The target, a small heat shock protein (SHSP) domain-containing protein from Flammeovirga, presents a mixed site in which nonpolar side chains lie among charged groups and exposed strand backbone. A binder must cover the nonpolar surface while leaving the polar groups with partners. All structures were computed, and each mutation's effect was inferred from those models rather than measured.

Target sequence: MSDVVNVLDTVNPLDAQVPMNVKEYAEGFTVEIVIPGVKKEDVEIAIDQNKLVVTYKHTEVEQEGVTYLKREFVGKDFKRSFTLPNNINVEGINASYDDGILSVVLPKNTPAEKKTIEIS

Starting nanobody: QVQLQESGGGLVQAGGSLRLSCAVSGSNSIFLREGWYRQAPGKQREFVASIYYRGNTYYRDSVKGRFTISRDNAKNTVYLQMNSLKPEDTAVYYCNALALEFGDEIIFDYYWGQGTQVTVSS

The predicted pose of the binder on its target:
Amino acid sequence: MSDVVNVLDTVNPLDAQVPMNVKEYAEGFTVEIVIPGVKKEDVEIAIDQNKLVVTYKHTEVEQEGVTYLKREFVGKDFKRSFTLPNNINVEGINASYDDGILSVVLPKNTPAEKKTIEIS
Amino acid sequence: QVQLQESGGGLVQAGGSLRLSCAVSGSNSIFLREGWYRQAPGKQREFVASIYYRGNTYYRDSVKGRFTISRDNAKNTVYLQMNSLKPEDTAVYYCNALALEFGDEIIFDYYWGQGTQVTVSS
């Protein structure tokens, strides 16, 4: 059964245009980043060792017969690089985008198993 | 860059009290949680207490009711008030933080102080 989340409460970053939450579980962390107005398929997440890079390249779409009378937000390119703690199981990182929130799951490492190499 | 500096350790008789301080610094940083760990000679480092950004606190069972963790945000300092000290509390006490550092990239990591010795004599 999925149960209680041990949540780390965070304030918005110093750059309030990209609000985020960090949640901690016994088995890892989840980072939630507010990125409104993008398509899931246009978001790219790349991982190199302990560095995670989130990118989105905005493509302006012209709308026929539409005039904005008021427009307080617009699509724009997005790129954020994160250096992660070394106790993260990089192979288990996954992400989802829903309701304008990018959620990145950062599982903690299981202790490495000893491996004995047999000589036959 | 995040830096942690402990102080307030020393020698105290059993039943006595000490207050440890951890000065926490780092421009463009958010401290998600801070805490104290301790390590006695020949033993593994163990969790003592933690305080989250919102102020909720957690303690190792053996120190509950005797130790209190707190934070003074104006001074950027985390405290561990240790009362009713026992010889078993003898250890080097380390301040620890989990933080986000903002810059050209975001650094999400753990940080440690250098430690302060607490010795409880019987």

Numbering is sequential along each chain, and all mutations are in the nanobody. Each round modified the reference, the best design up to that point, and was compared with it.

## Round 1

Ile30→Thr + Ile106→Phe + Tyr110→Thr changed CDR1 and CDR3. Ile30 had no stable contact. Ile106 lay against target Arg80 and Phe82 and paired its backbone with Ser81 and Thr83, while Tyr110 rested on target Pro85 and Asn87, hydrogen-bonding to the latter. The prediction was a large impairment, with no reliable binding pose. Crowding at 106 or loss of the tyrosine ring could have been responsible.

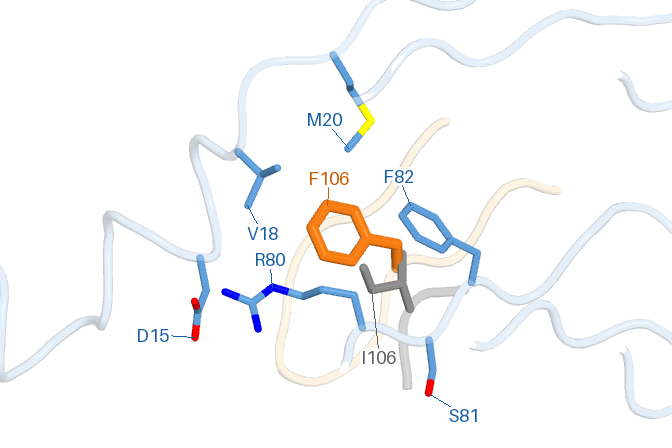
Ile106→Phe near target Arg80, Ser81 and Phe82, with the old side chain gray, the new one orange and target residues blue. Dashes in these pictures mark polar contacts in a single prediction; a bond that most other predictions lack is treated as absent in the text.

## Round 2

Phe102→Met + Glu105→Leu altered CDR3. Phe102 grazed target Met20, while Glu105 formed a salt bridge with target Lys51, touched Ser81 and hydrogen-bonded to Thr83. The predicted grip tightened, and this variant became the reference. Met102 made no lasting contact, and Leu105 packed against target Ser81 and Phe82. Nonpolar packing may have outweighed the lost polar bonds, although neither mutation was tested alone.

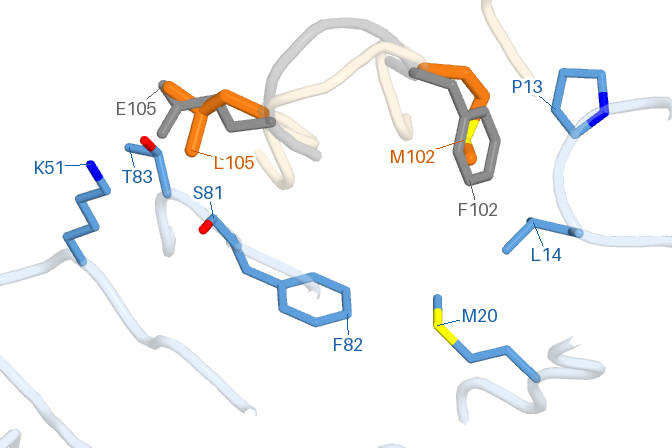
Phe102→Met + Glu105→Leu with target Met20, Lys51, Ser81 and Phe82.

## Round 3

Arg33→Lys + Tyr52→Ser + Tyr110→Ala replaced a salt-bridge partner of target Glu24, a CDR2 residue that brushed Glu24, and the ring on target Pro85. Binding was predicted to be far poorer, and the complex could not be modelled confidently. Lysine kept the charge, but alanine was presumably too small to cover the proline.

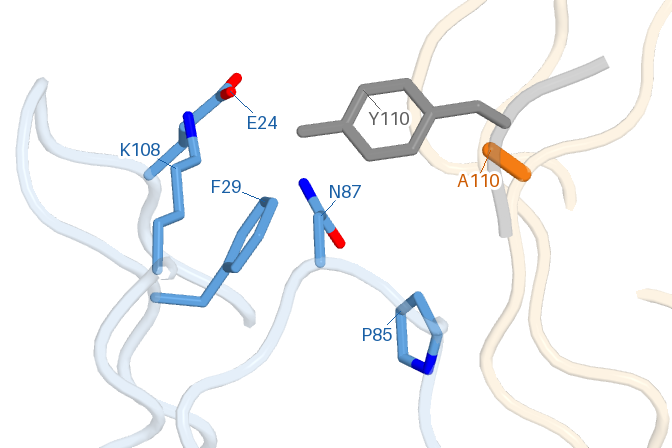
Tyr110→Ala near target Pro85 and Asn87.

## Round 4

Tyr52→Phe + Asp104→Glu + Tyr110→Phe changed residues lightly touching target Glu24 and Ser81, along with the hydrogen-bond partner of target Asn87. Severe impairment was predicted, and no dependable pose emerged. All three mutations were conservative, which hinted that a tyrosine hydroxyl mattered, perhaps the one at 110.

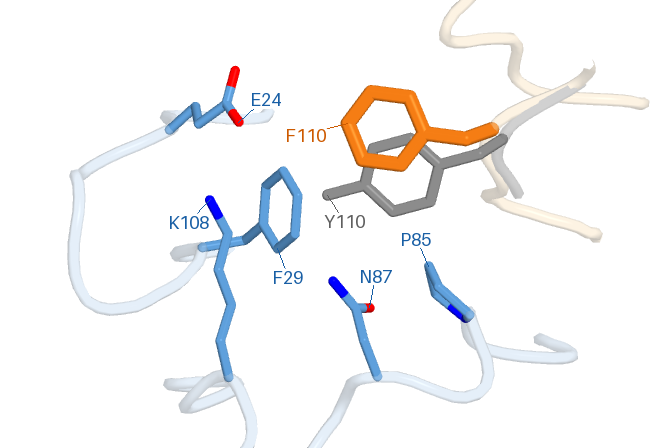
Tyr110→Phe, overlaid on the reference pose, near target Pro85 and Asn87.

## Round 5

Leu32→Phe + Tyr110→Trp enlarged the side chains on target Val22 and on Pro85 and Asn87. The modelled grip loosened sharply, leaving the nanobody's placement uncertain. Either ring may have been too large for its space.

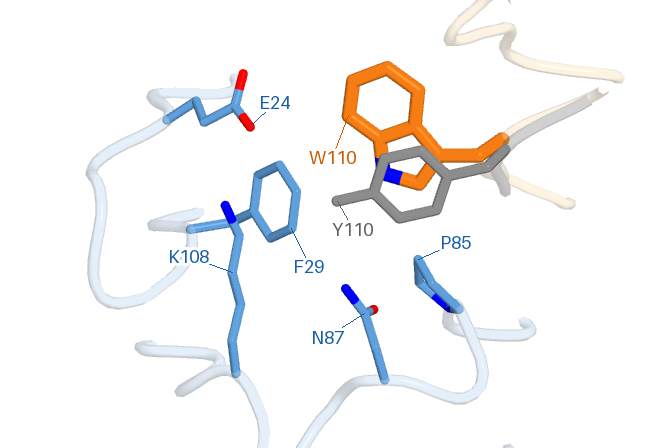
Tyr110→Trp, overlaid on the reference pose, near target Phe29, Pro85 and Asn87.

## Round 6

Ile30→His + Ile106→Trp + Tyr110→Lys changed a residue without a stable partner and those resting on target Phe82 and Pro85. Binding was expected to be much weaker, with no credible pose. As in round 1, an aromatic at 106 may have disturbed the backbone pairing, but Tyr110 was also lost both times.

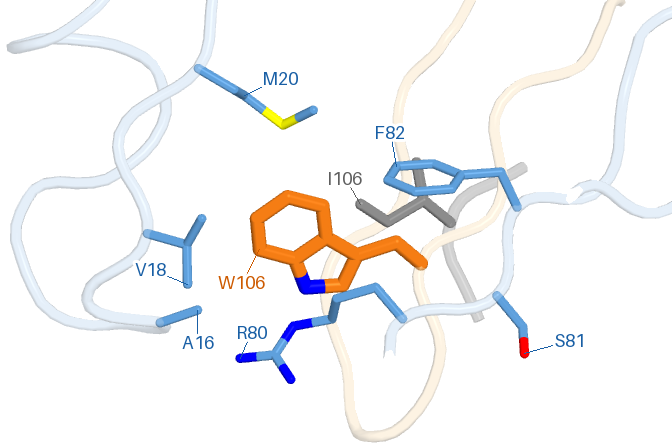
Ile106→Trp near target Val18, Met20, Arg80 and Phe82.

## Round 7

Leu32→Asn + Arg33→Asn + Tyr110→Ile replaced the partners of target Val22, Glu24, and Pro85 with Asn87. A large impairment was predicted, and the pose was unresolved. Giving up nonpolar packing, a salt bridge and a side-chain hydrogen bond together was probably too costly.

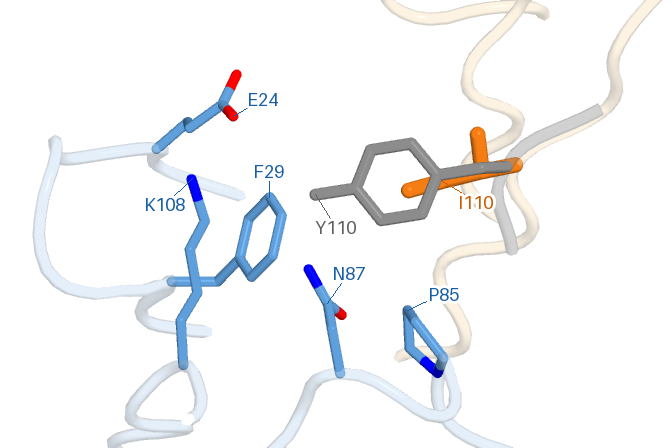
Tyr110→Ile, overlaid on the reference pose, near target Pro85 and Asn87.

## Round 8

Leu105→Gly + Phe108→Ile altered two CDR3 contacts. Leu105 lay on target Ser81 and Phe82, while Phe108 nestled among target Val22, Phe29, Pro85 and Leu106 and bonded backbone to backbone with Thr83. The predicted grip loosened greatly, without a trustworthy pose. Isoleucine may have underfilled that nonpolar cluster, and glycine may have made the loop too flexible.

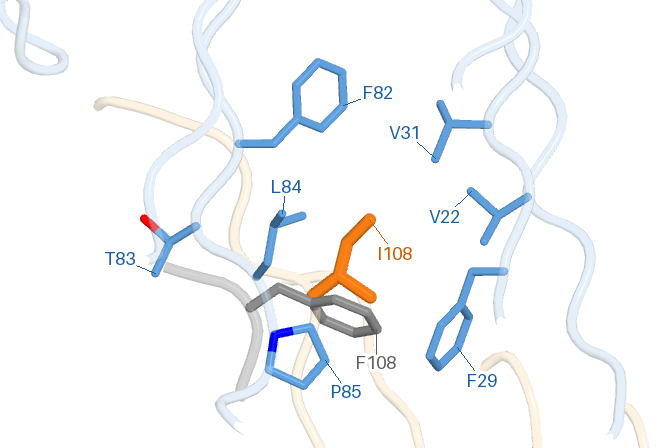
Phe108→Ile near target Val22, Phe29 and Pro85.

## Round 9

Leu105→Thr + Phe108→His placed more polar side chains at the same contacts, on target Phe82 and in the nonpolar cluster. Binding was predicted to be far poorer, and no pose was well supported. Histidine retained a ring, but its polar nitrogens probably suited the cluster badly.

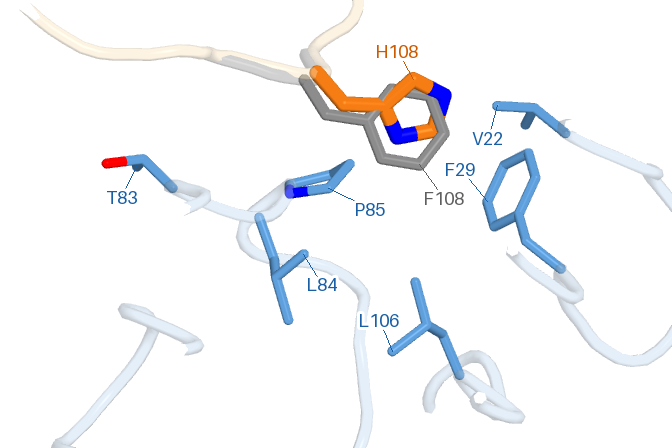
Phe108→His, overlaid on the reference pose, near target Val22, Phe29, Pro85 and Leu106.

## Round 10

Met102→Val + Asp104→Ser + Leu105→Thr changed a residue with no steady partner, one skimming target Ser81, and one packed on Ser81 and Phe82. The prediction was an improvement, and all three mutations entered the reference. Val102 now packed against target Val18, as did the nanobody's Ile30 and Ile106, while Ser104 and Thr105 kept their predecessors' contacts. Better burial of Val18 plausibly explained the gain. The tolerance of Thr105 here also pointed to His108 as the problem in round 9.

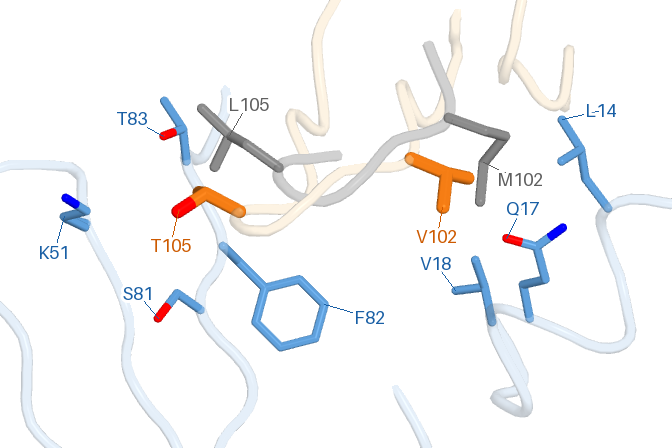
Met102→Val + Leu105→Thr with target Val18, Ser81 and Phe82.

## Round 11

Tyr53→Leu + Phe108→Met + Tyr110→Leu removed three rings. Tyr53, in CDR2, lay on target Asn12 and hydrogen-bonded to Asp15 and the backbone of Thr10 and Asn12. The other two occupied the nonpolar cluster and the target's Pro85–Asn87 loop. The computed grip loosened drastically, with no clear pose. The replacements lacked flat faces and hydroxyls, so several contacts probably failed together.

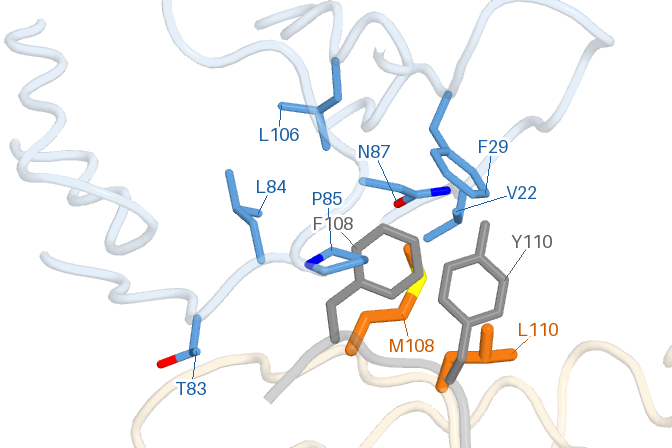
Phe108→Met + Tyr110→Leu, overlaid on the reference pose, near target Phe29, Pro85 and Asn87.

## Round 12

Leu98→Met + Val102→Ala changed the CDR3 residues packed on target Phe29 and Val18. Binding was expected to be much poorer, and the nanobody could not be placed reliably. Compact, branched side chains may have fitted best, but the contacts did not explain so large an effect.

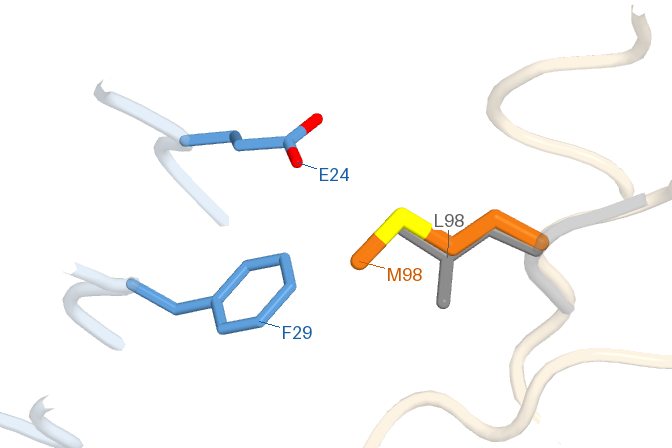
Leu98→Met, overlaid on the reference pose, near target Glu24 and Phe29.

## Round 13

Ser29→Leu + Phe108→Leu altered a CDR1 residue with a backbone hydrogen bond to target Asn12, and the ring in the nonpolar cluster. An impairment was predicted. Leu29 preserved that bond. Leu108 kept its contacts with target Thr83 and Pro85 but lost Val22, Phe29 and Leu106, suggesting that hydrophobicity without the ring's reach was insufficient.

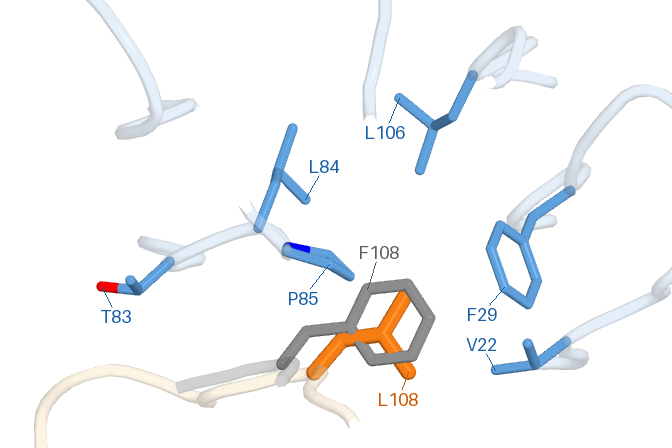
Phe108→Leu near target Val22, Phe29, Pro85 and Leu106.

## Round 14

Tyr53→Arg + Thr105→Asp introduced charges at the contacts with target Thr10, Asn12 and Asp15, and with Ser81 and Phe82. The predicted grip was essentially unchanged, and the reference was retained. Arg53 traded the tyrosine's contacts for a salt bridge with target Asp15. Asp105 kept its packing and added hydrogen bonds to target Ser81, Thr83 and the Phe82 backbone, while the nanobody's Tyr52 gained one to target Glu24. These gains may merely have offset the lost contacts and the cost of desolvating charges.

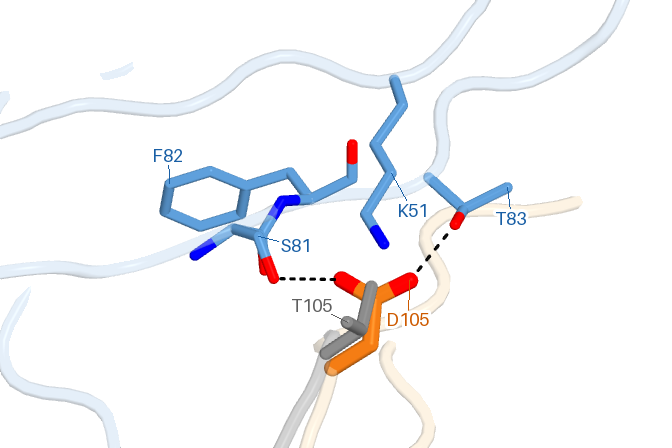
Thr105→Asp near target Lys51, Ser81, Phe82 and Thr83.

## Round 15

Ile30→Leu + Ser104→Ala + Ile107→Val changed a residue now packed on target Leu14 and Val18, and two that grazed target Ser81 and Thr83. Binding was predicted to be poorer. Ala104 still skimmed Ser81 and Val107 packed on Thr83, but Leu30 held no stable contact and the nanobody's Ile106 lost target Val18. Weaker packing around Val18 was the likely cause.

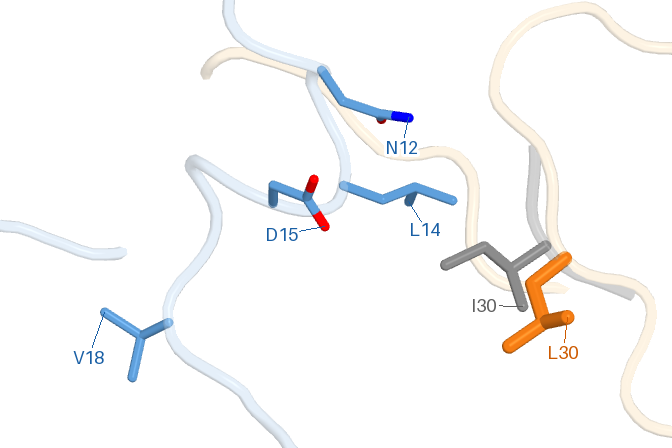
Ile30→Leu near target Leu14 and Val18.

## Round 16

Leu32→Phe + Ser104→Trp + Tyr110→Val enlarged the residues at target Val22 and Ser81 and shrank the one on Pro85 and Asn87. The prediction was a major impairment, with no convincing pose. Added bulk and loss of the tyrosine were both plausible causes.

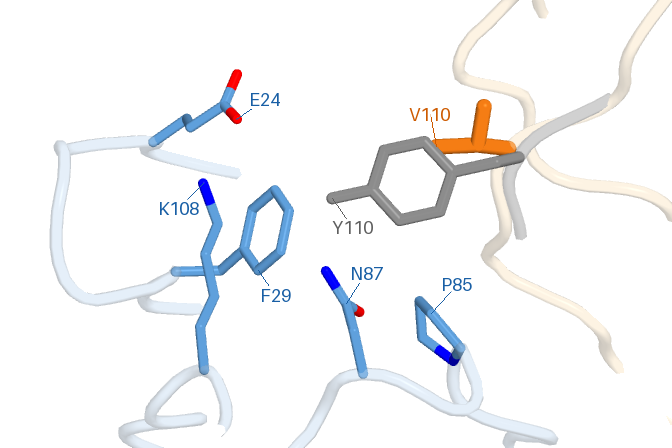
Tyr110→Val, overlaid on the reference pose, near target Pro85 and Asn87.

## Round 17

Leu32→Phe + Ile107→Leu + Tyr110→Phe altered the contact with target Val22, a marginal one with Thr83, and the hydrogen bond to Asn87. The modelled grip loosened severely, and the pose remained undefined. This echoed round 4 in suggesting a role for the Tyr110 hydroxyl, although Phe32 had also appeared only in much poorer variants.

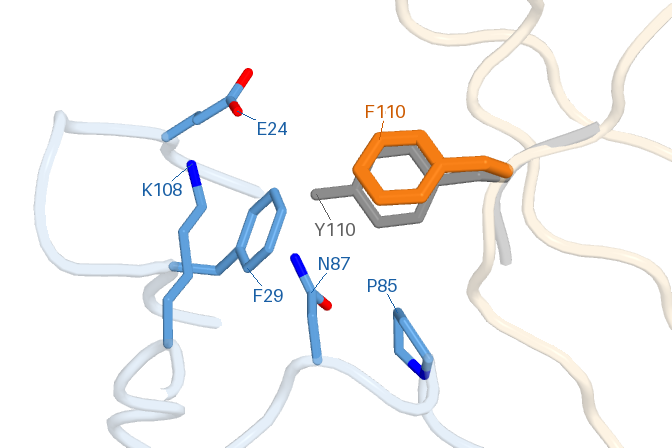
Tyr110→Phe, overlaid on the reference pose, with target Phe29, Pro85 and Asn87.

## Resulting design

The best design came from round 10 and differed from the start by Phe102→Val + Asp104→Ser + Glu105→Thr. It was predicted to bind better than the starting nanobody, with a moderately confident interface.

Final sequence: QVQLQESGGGLVQAGGSLRLSCAVSGSNSIFLREGWYRQAPGKQREFVASIYYRGNTYYRDSVKGRFTISRDNAKNTVYLQMNSLKPEDTAVYYCNALALEVGSTIIFDYYWGQGTQVTVSS

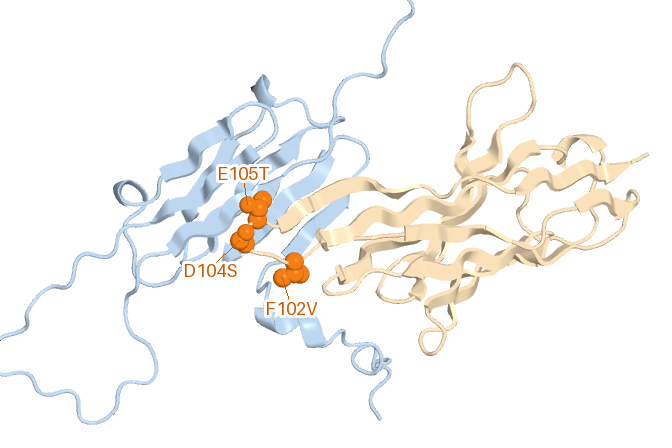
The final complex, with the target pale blue, the nanobody pale orange and side chains that differ from the start as orange spheres.

## What the target wants

The predictions favored a CDR3 whose backbone paired with target Ser81 and Thr83 through Ile106 and Phe108, with the Phe108 ring filling the cluster of target Val22, Phe29, Pro85 and Leu106. They also favored Tyr110, offering a ring to target Pro85 and a hydrogen bond to Asn87. Every variant lacking either aromatic fared worse, though each carried other mutations.

Around these, the models favored branched aliphatic side chains: Ile30, Val102 and Ile106 on target Val18, Leu32 on target Val22, and Leu98 on target Phe29. The nanobody's Arg33 paired with target Glu24 and its Tyr53 with target Asp15. Positions 53 and 105 appeared more tolerant, and the salt bridge to target Lys51 seemed dispensable.

The predictions argued against replacing Phe108 or Tyr110 and against loosening the packing around target Val18. Less certainly, they disfavored aromatic bulk at nanobody positions 32 and 106.